User: One lysine stands out on this patch of the target: it is the only charged residue in a site made mostly of tyrosines, aliphatic side chains and small polar groups. The target is a DUF1694 domain-containing protein from Bacillaceae, and the binder is a nanobody, numbered sequentially along its chain. Here are the two sequences.
Target: MARDVNEVLEHAIRGGLETKPAERRIFLTTIAERLHLALTINQVRSNVIYSEVERALKAKPNIQMFINGQLAYSDYNEYVKLAMINNIPYTVVSATTDTPFGLVIANQNMPVETNHPYIEDDIHKQDIERY
Starting binder: QVQLQESGGGLVQAGGSLRLSCAASGNIGVDSVGGWYRQAPGKEREFVAGILPDGSTVYADSVKGRFTISRDNAKNTVYLQMNSLKPEDTAVYYCAVNVRLPWSRNSNKEYWGQGTQVTVSS

The predicted pose of the binder on its target:
Amino acid sequence: MARDVNEVLEHAIRGGLETKPAERRIFLTTIAERLHLALTINQVRSNVIYSEVERALKAKPNIQMFINGQLAYSDYNEYVKLAMINNIPYTVVSATTDTPFGLVIANQNMPVETNHPYIEDDIHKQDIERY
Amino acid sequence: QVQLQESGGGLVQAGGSLRLSCAASGNIGVDSVGGWYRQAPGKEREFVAGILPDGSTVYADSVKGRFTISRDNAKNTVYLQMNSLKPEDTAVYYCAVNVRLPWSRNSNKEYWGQGTQVTVSS
């Protein structure tokens, strides 16, 4: 049972995955060093639209958004609207339950200075715990 | 493979109207996201309007209240109704459609048209 994101990554690695392939599985094809923001599956599904997403889409350069294809379109349509109006490319990756994350915003090709790309509210904590 | 063809562009006087059409060569599906973008000479391409699978729409601030995006799924066509046109609306207009591909590692693919010129004279 995982208590935080670092434990999720360690669990994936101890399950026989090397560090970068494990990160790409957990972070929807991107790697931890590029992350500006990551929302869990139920954070995306919630009735709350996380304003941190809009702030990142407006302020961070050279970014892209990845969405877990496990989510229904109605779960993430507002975030797609935000990406479109801000001219940010997005990719819906093949549905996977091999991660607690539903949506990530990442630099396309360079490491970022963000060191805590999570919003650790109750929804986040429940999703990480259940993972 | 989907190919997109825009039509309906042309020369129009300020205050006039045009309707752009974006016809797809294949079935784009009800799950697709339609969009219109534009690029004026010497400027970066900018978002104009989007229509999402649930029918909801999003518009750039510069066109809100003047432009309307719509779609006809039976015809595989996305439309942009442009009213109260201004000279600053002069650009090449591009249609883009984001199509769902559930059998692919990336579950979506974005297709682009060749563009249609809209010129608004004062």
What does the site look like, and how far can the answers be trusted?

Expert: The lysine is target Lys81. It shares a helical face with Tyr73, Tyr76, Asn77, Met84 and Ile85, beside a strand running from Tyr90 to Val93. The binder's CDR2 leans on the helices, while CDR3 runs along the strand. All of this, structures and effects alike, is a model's prediction: plausible, but never tested in the laboratory.

User: Take the mutant with two substitutions, Thr57 to Asn in CDR2 and Asn98 to His in CDR3. How does it compare with the start?

Expert: Predicted affinity is far lower, so the start remains the running best. There, Thr57 only grazes target Lys81 and Asn98 only grazes target Tyr90. In the mutant, the model cannot settle on a reliable placement. Histidine is bulkier than asparagine and may crowd Tyr90, but the pair doesn't show which substitution does the harm.

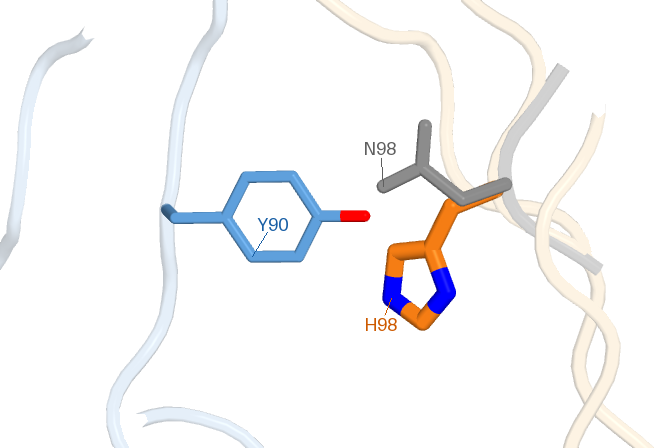
Binder Asn98 to His, laid onto the earlier design's pose, with the old side chain in gray, the new one in orange and target Tyr90 in blue. Only one of the repeated predictions is pictured each time, with dashes for its possible hydrogen bonds; the text goes by what most predictions agree on, which may be fewer bonds.

User: Keep Thr57 to Asn, but pair it with Val58 to Glu, also in CDR2.

Expert: This mutant ranks far lower, and the start still leads. Val58 rests against target Lys81 and Ile85, and the new pose is too uncertain to say what replaces that contact. A likely reason is that glutamate brings charge to a spot where valine offered a greasy surface to Ile85. Asn57 is present in both mutants so far, so it could share the blame.

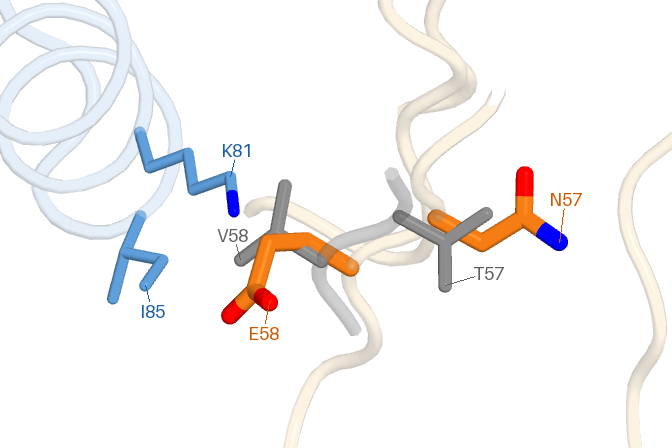
Binder Val58 to Glu and Thr57 to Asn, near target Lys81 and Ile85.

User: What about Asn108 to Tyr alone, near the end of CDR3?

Expert: Computed binding goes down sharply, and the start is kept. Asn108 lies against target Thr91, and its side chain hydrogen-bonds to the backbone of target Val92. No dependable pose survives the substitution. Tyrosine is much larger and lacks the amide group, so it probably can't take over that compact, polar role.

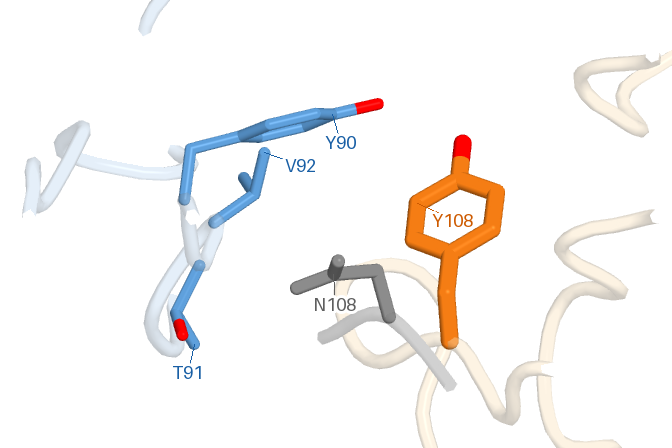
Binder Asn108 to Tyr, near target Tyr90, Thr91 and Val92.

User: Next, Pro53 to Arg in CDR2, again by itself.

Expert: It is predicted to weaken binding greatly, so nothing is carried forward. Pro53 sits against the ring of target Tyr73, a contact between two largely nonpolar surfaces. With arginine, the model loses confidence in the complex. The long, charged side chain is probably a poor substitute for small, rigid proline.

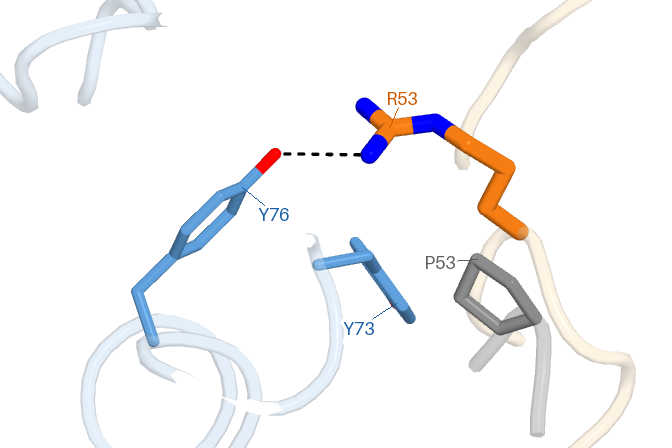
Binder Pro53 to Arg, near target Tyr73 and Tyr76.

User: And the neighboring Asp54 to Glu?

Expert: Predicted affinity is essentially unchanged, and the start stays in place. Asp54 hydrogen-bonds to target Asn77; Glu54 keeps that bond and also lies against Asn77. Binder Arg100 gains a hydrogen bond to the backbone of target Gly69. Both acids carry the same charge, which probably explains why the exchange is tolerated, though the added contacts bring no predicted gain.

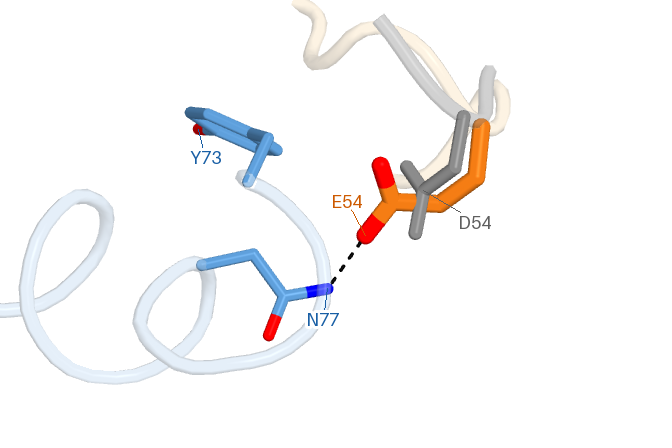
Binder Asp54 to Glu, near target Tyr73 and Asn77.

User: Now Ser104 to Thr in CDR3.

Expert: This one ranks level with the start, which is retained. The backbone of residue 104 hydrogen-bonds to target Ser94 before and after. Since the backbone makes that contact, a modest change of side chain plausibly matters little.

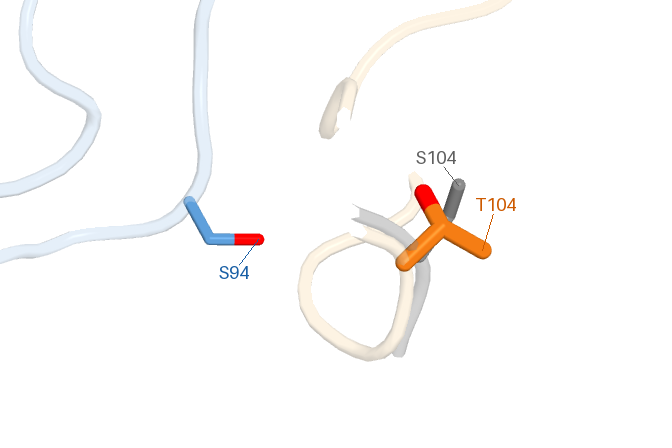
Binder Ser104 to Thr, near target Ser94.

User: Try a different residue there, Ser104 to Asp, together with Gly29 to Pro in CDR1.

Expert: Computed binding falls a long way, and the start is still the one to beat. Gly29 has no steady contact with the target, while Ser104 has its backbone bond to target Ser94. Neither can be placed reliably in the mutant. Proline may stiffen CDR1 and aspartate adds a charge near Ser94, but the two effects can't be separated.

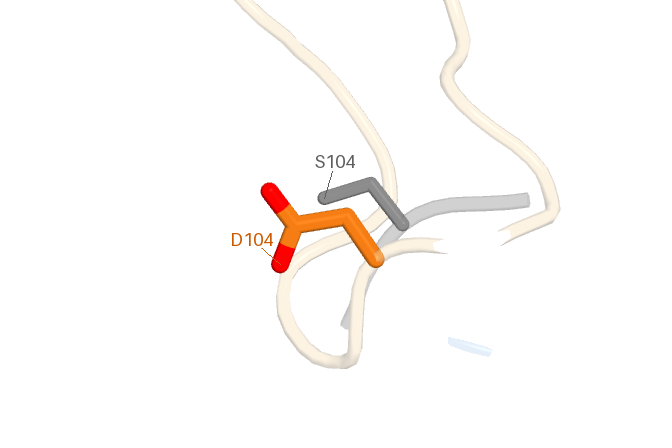
Binder Ser104 to Asp, with no target residue close enough to be drawn.

User: Two CDR3 arginines next: Arg100 to Tyr and Arg105 to Lys.

Expert: The double mutant is predicted to bind far more weakly, so both arginines stay. Arg100 lightly touches target Tyr76 and Val92, and Arg105 pairs backbone to backbone with target Ser94. The mutant has no trustworthy pose. Tyrosine removes a positive charge whereas lysine keeps one, which makes Arg100 the more obvious suspect, but this pair can't prove it.

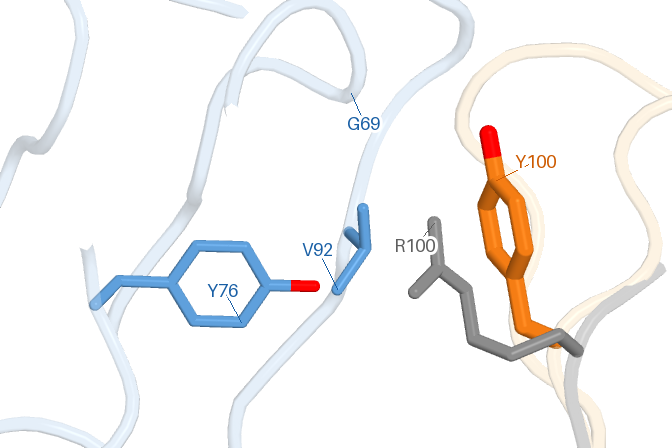
Binder Arg100 to Tyr, laid onto the earlier design's pose, near target Gly69, Tyr76 and Val92.

User: Consider Val58 to Phe in CDR2 with Asn106 to Gly in CDR3.

Expert: This mutant ranks higher than the start and becomes the running best. Phe58 keeps the contacts with target Lys81 and Ile85 and adds Met84, as a larger aromatic side chain plausibly would. Gly106 gives up Asn106's contact with target Thr91 and only brushes Gly69 and Val92. Elsewhere, Asn98 now rests on Tyr90, Ser107 on Val93, and Arg105 pairs with the backbone of Ala95. In exchange, Leu52 loses Asn77 and Lys81, and Asp54 loses its bond to Asn77. Credit belongs to the pair, since neither substitution is tested alone.

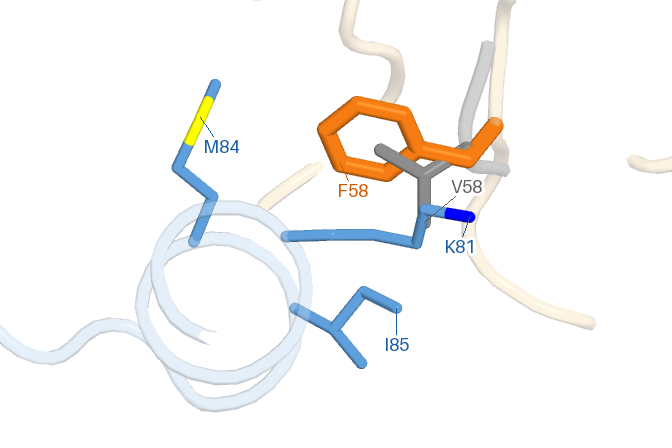
Binder Val58 to Phe, near target Lys81, Met84 and Ile85.

User: With Phe58 and Gly106 in place, does Pro53 to Arg fare differently?

Expert: No, predicted affinity is again far lower, and the running best stands. Pro53 still lies against target Tyr73, and arginine again leaves the model without a clear pose. The same result in two backgrounds strengthens the inference that a long, charged side chain is unwelcome here.

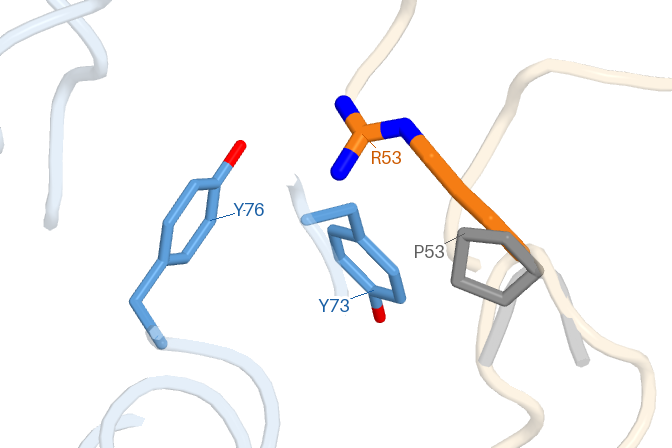
Binder Pro53 to Arg in the newer background, near target Tyr73 and Tyr76.

User: Then Leu52 to His, combined with Gly106 back to Asn.

Expert: It ranks far lower, so Leu52 and Gly106 remain. Leu52 now lies against target Tyr73, and Gly106 makes only light contact with Gly69 and Val92. The mutant's interface is unresolved. Histidine is more polar than leucine and may suit Tyr73 less well, but the reversal at 106 could also contribute.

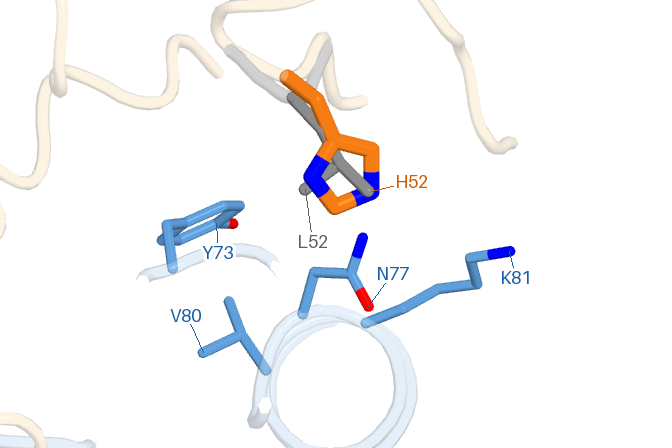
Binder Leu52 to His, laid onto the earlier design's pose, near target Tyr73, Asn77, Val80 and Lys81.

User: What follows from Ser104 to Asn with Ser107 to Arg, both in CDR3?

Expert: Computed binding hardly moves, and the running best is unchanged. Asn104 merely grazes target Ser94, losing the backbone bond, while Arg107 still rests on Val93 as Ser107 did. Arg105 gains contact with Ser94, and Arg100 gains a hydrogen bond to Gly69's backbone. These gains may offset the loss.

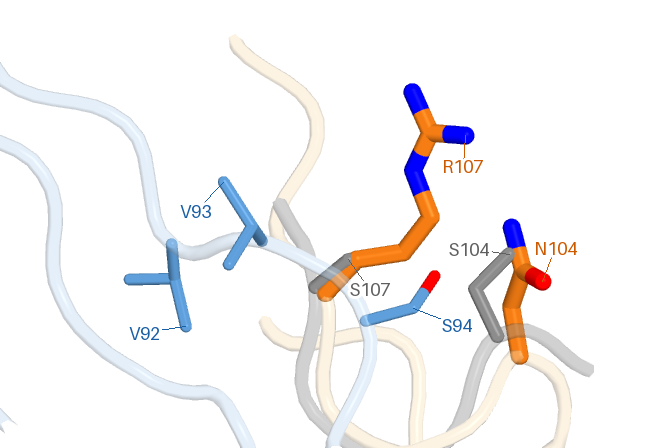
Binder Ser107 to Arg and Ser104 to Asn, near target Val92, Val93 and Ser94.

User: Lys109 to Tyr, at the end of CDR3?

Expert: It is predicted to strengthen binding, and this mutant becomes the running best. Neither Lys109 nor Tyr109 has a steady contact with the target. The changes appear elsewhere: Asp31 in CDR1 now lies against target Tyr73 and bonds to it through its backbone, and Leu52 regains Asn77. An indirect effect on the binder's own loops is possible, but the contacts don't show how it would work.

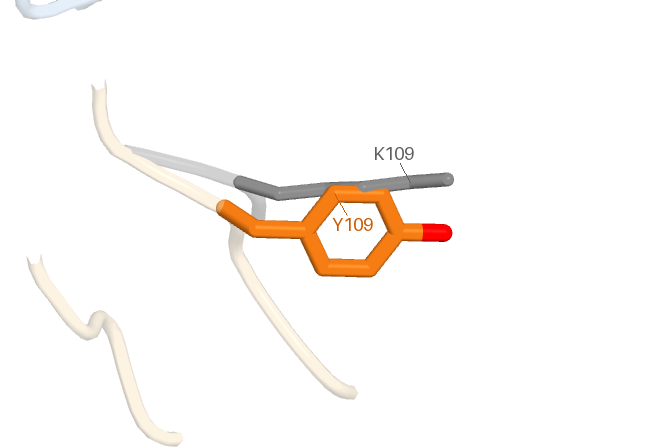
Binder Lys109 to Tyr, with no target residue close enough to be drawn.

User: On that background, Asn98 to Tyr.

Expert: Predicted affinity is lower, so Asn98 stays. Asn98 both hydrogen-bonds to target Tyr90 and rests on it. Tyr98 touches Tyr90 and Met84 but loses the hydrogen bond. Arg100 also loses Val92, Arg105 loses Ser94, and the backbone bond to Asn87 passes from Phe47 to Arg45. The larger ring probably gains surface at the expense of its neighbors.

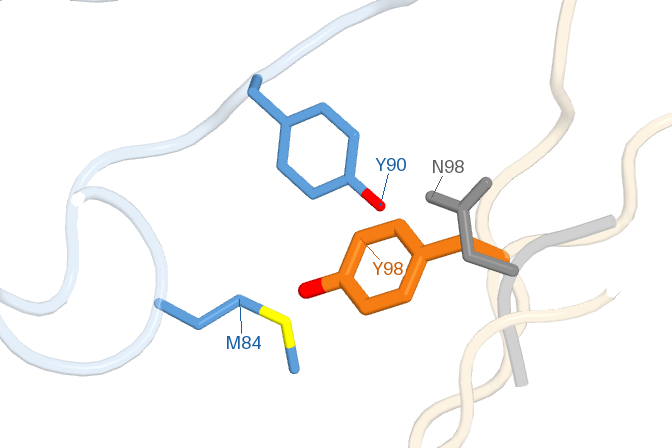
Binder Asn98 to Tyr, near target Met84 and Tyr90.

User: Asn108 to Tyr again, this time with Val33 to Pro in CDR1.

Expert: The pair is predicted to weaken binding greatly, and the running best holds. Tyr108 still touches target Val92 but loses Thr91 and both hydrogen bonds to Val92's backbone. Pro33 only skims Tyr73, Met84 and Tyr90, where Val33 sat firmly against the first two. Asp31's contacts with Tyr73 and Phe47's bond to Asn87 vanish too. Tyrosine's size again looks unsuitable at 108, though proline may add to the damage.

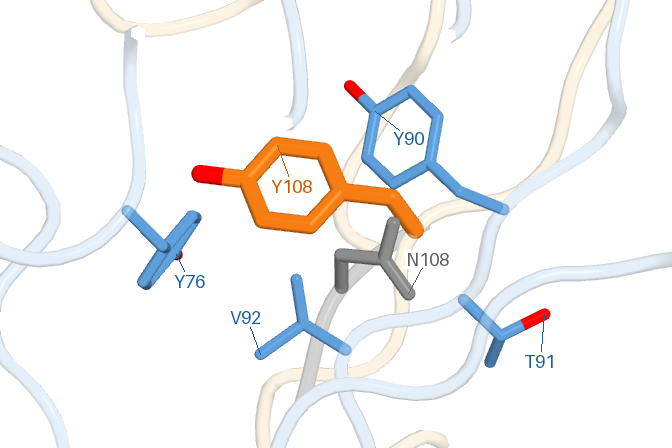
Binder Asn108 to Tyr, near target Tyr76, Tyr90, Thr91 and Val92.

User: And Ser107 to Leu on its own?

Expert: This mutant ranks far lower, leaving the running best in place. Ser107 rests on target Val93; Leu107 only skims Val92 and Ser94. The backbone bonds from Phe47 to Asn87 and from Ser104 to Ser94 disappear, as does Arg105's contact with Ser94. Arginine was tolerated here alongside Asn104, so bulk alone is a weak explanation; leucine's lack of polarity may matter more.

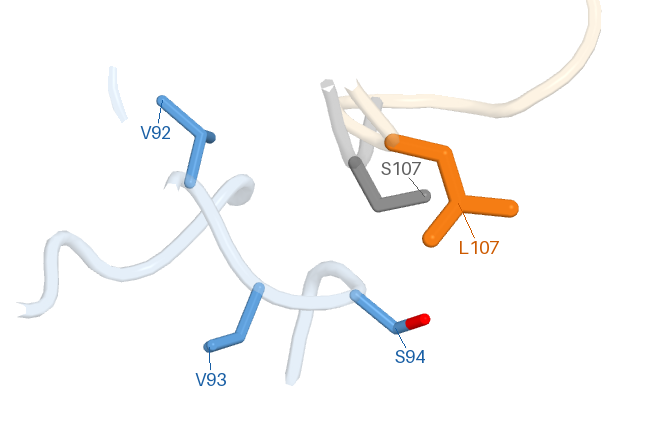
Binder Ser107 to Leu, near target Val92, Val93 and Ser94.

User: Which design is best overall, and what does this target want from a binder?

Expert: The best is the running best just described, carrying Val58 to Phe, Asn106 to Gly and Lys109 to Tyr. Its predicted affinity is far higher than the start's.
Best design: QVQLQESGGGLVQAGGSLRLSCAASGNIGVDSVGGWYRQAPGKEREFVAGILPDGSTFYADSVKGRFTISRDNAKNTVYLQMNSLKPEDTAVYYCAVNVRLPWSRGSNYEYWGQGTQVTVSS

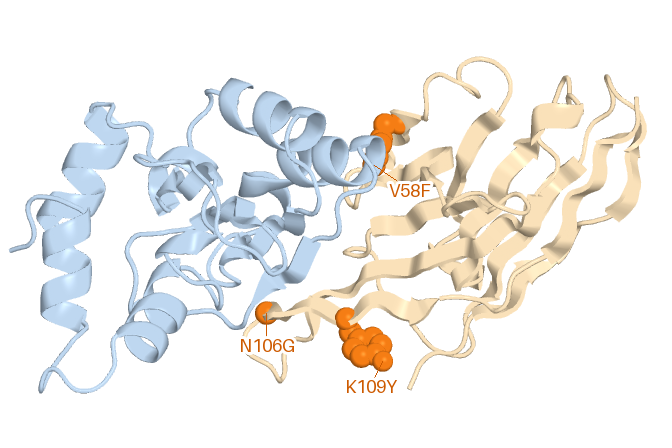
The whole complex, with the target in pale blue, the binder in pale orange and the side chains that differ from the start as orange spheres.

On the helical face, the predictions favor nonpolar side chains: Val33 against target Tyr73 and Met84, Pro53 against Tyr73, Leu52 beside Asn77, and an aromatic at 58 across Lys81, Met84 and Ile85. The case for Phe58 is shared with Gly106. Arginine at 53 is the clearest thing to avoid, and an acid at 58 looks risky, though it was seen only beside Asn57. At 54, either acid serves.

Along the strand, they favor compact polar residues: Asn98 at Tyr90 and Asn108 at Thr91 and Val92, with tyrosine disfavored at both. Position 107 suits serine, possibly arginine, but not leucine. Position 104 accepts threonine and perhaps asparagine, while aspartate is doubtful. Arg100 and Arg105 are worth keeping: in the best design, Arg100 bonds with Gly69, Leu71, Tyr73 and Tyr76, and Arg105 with Ala95. Tyr109 is favored too, for reasons the contacts leave open.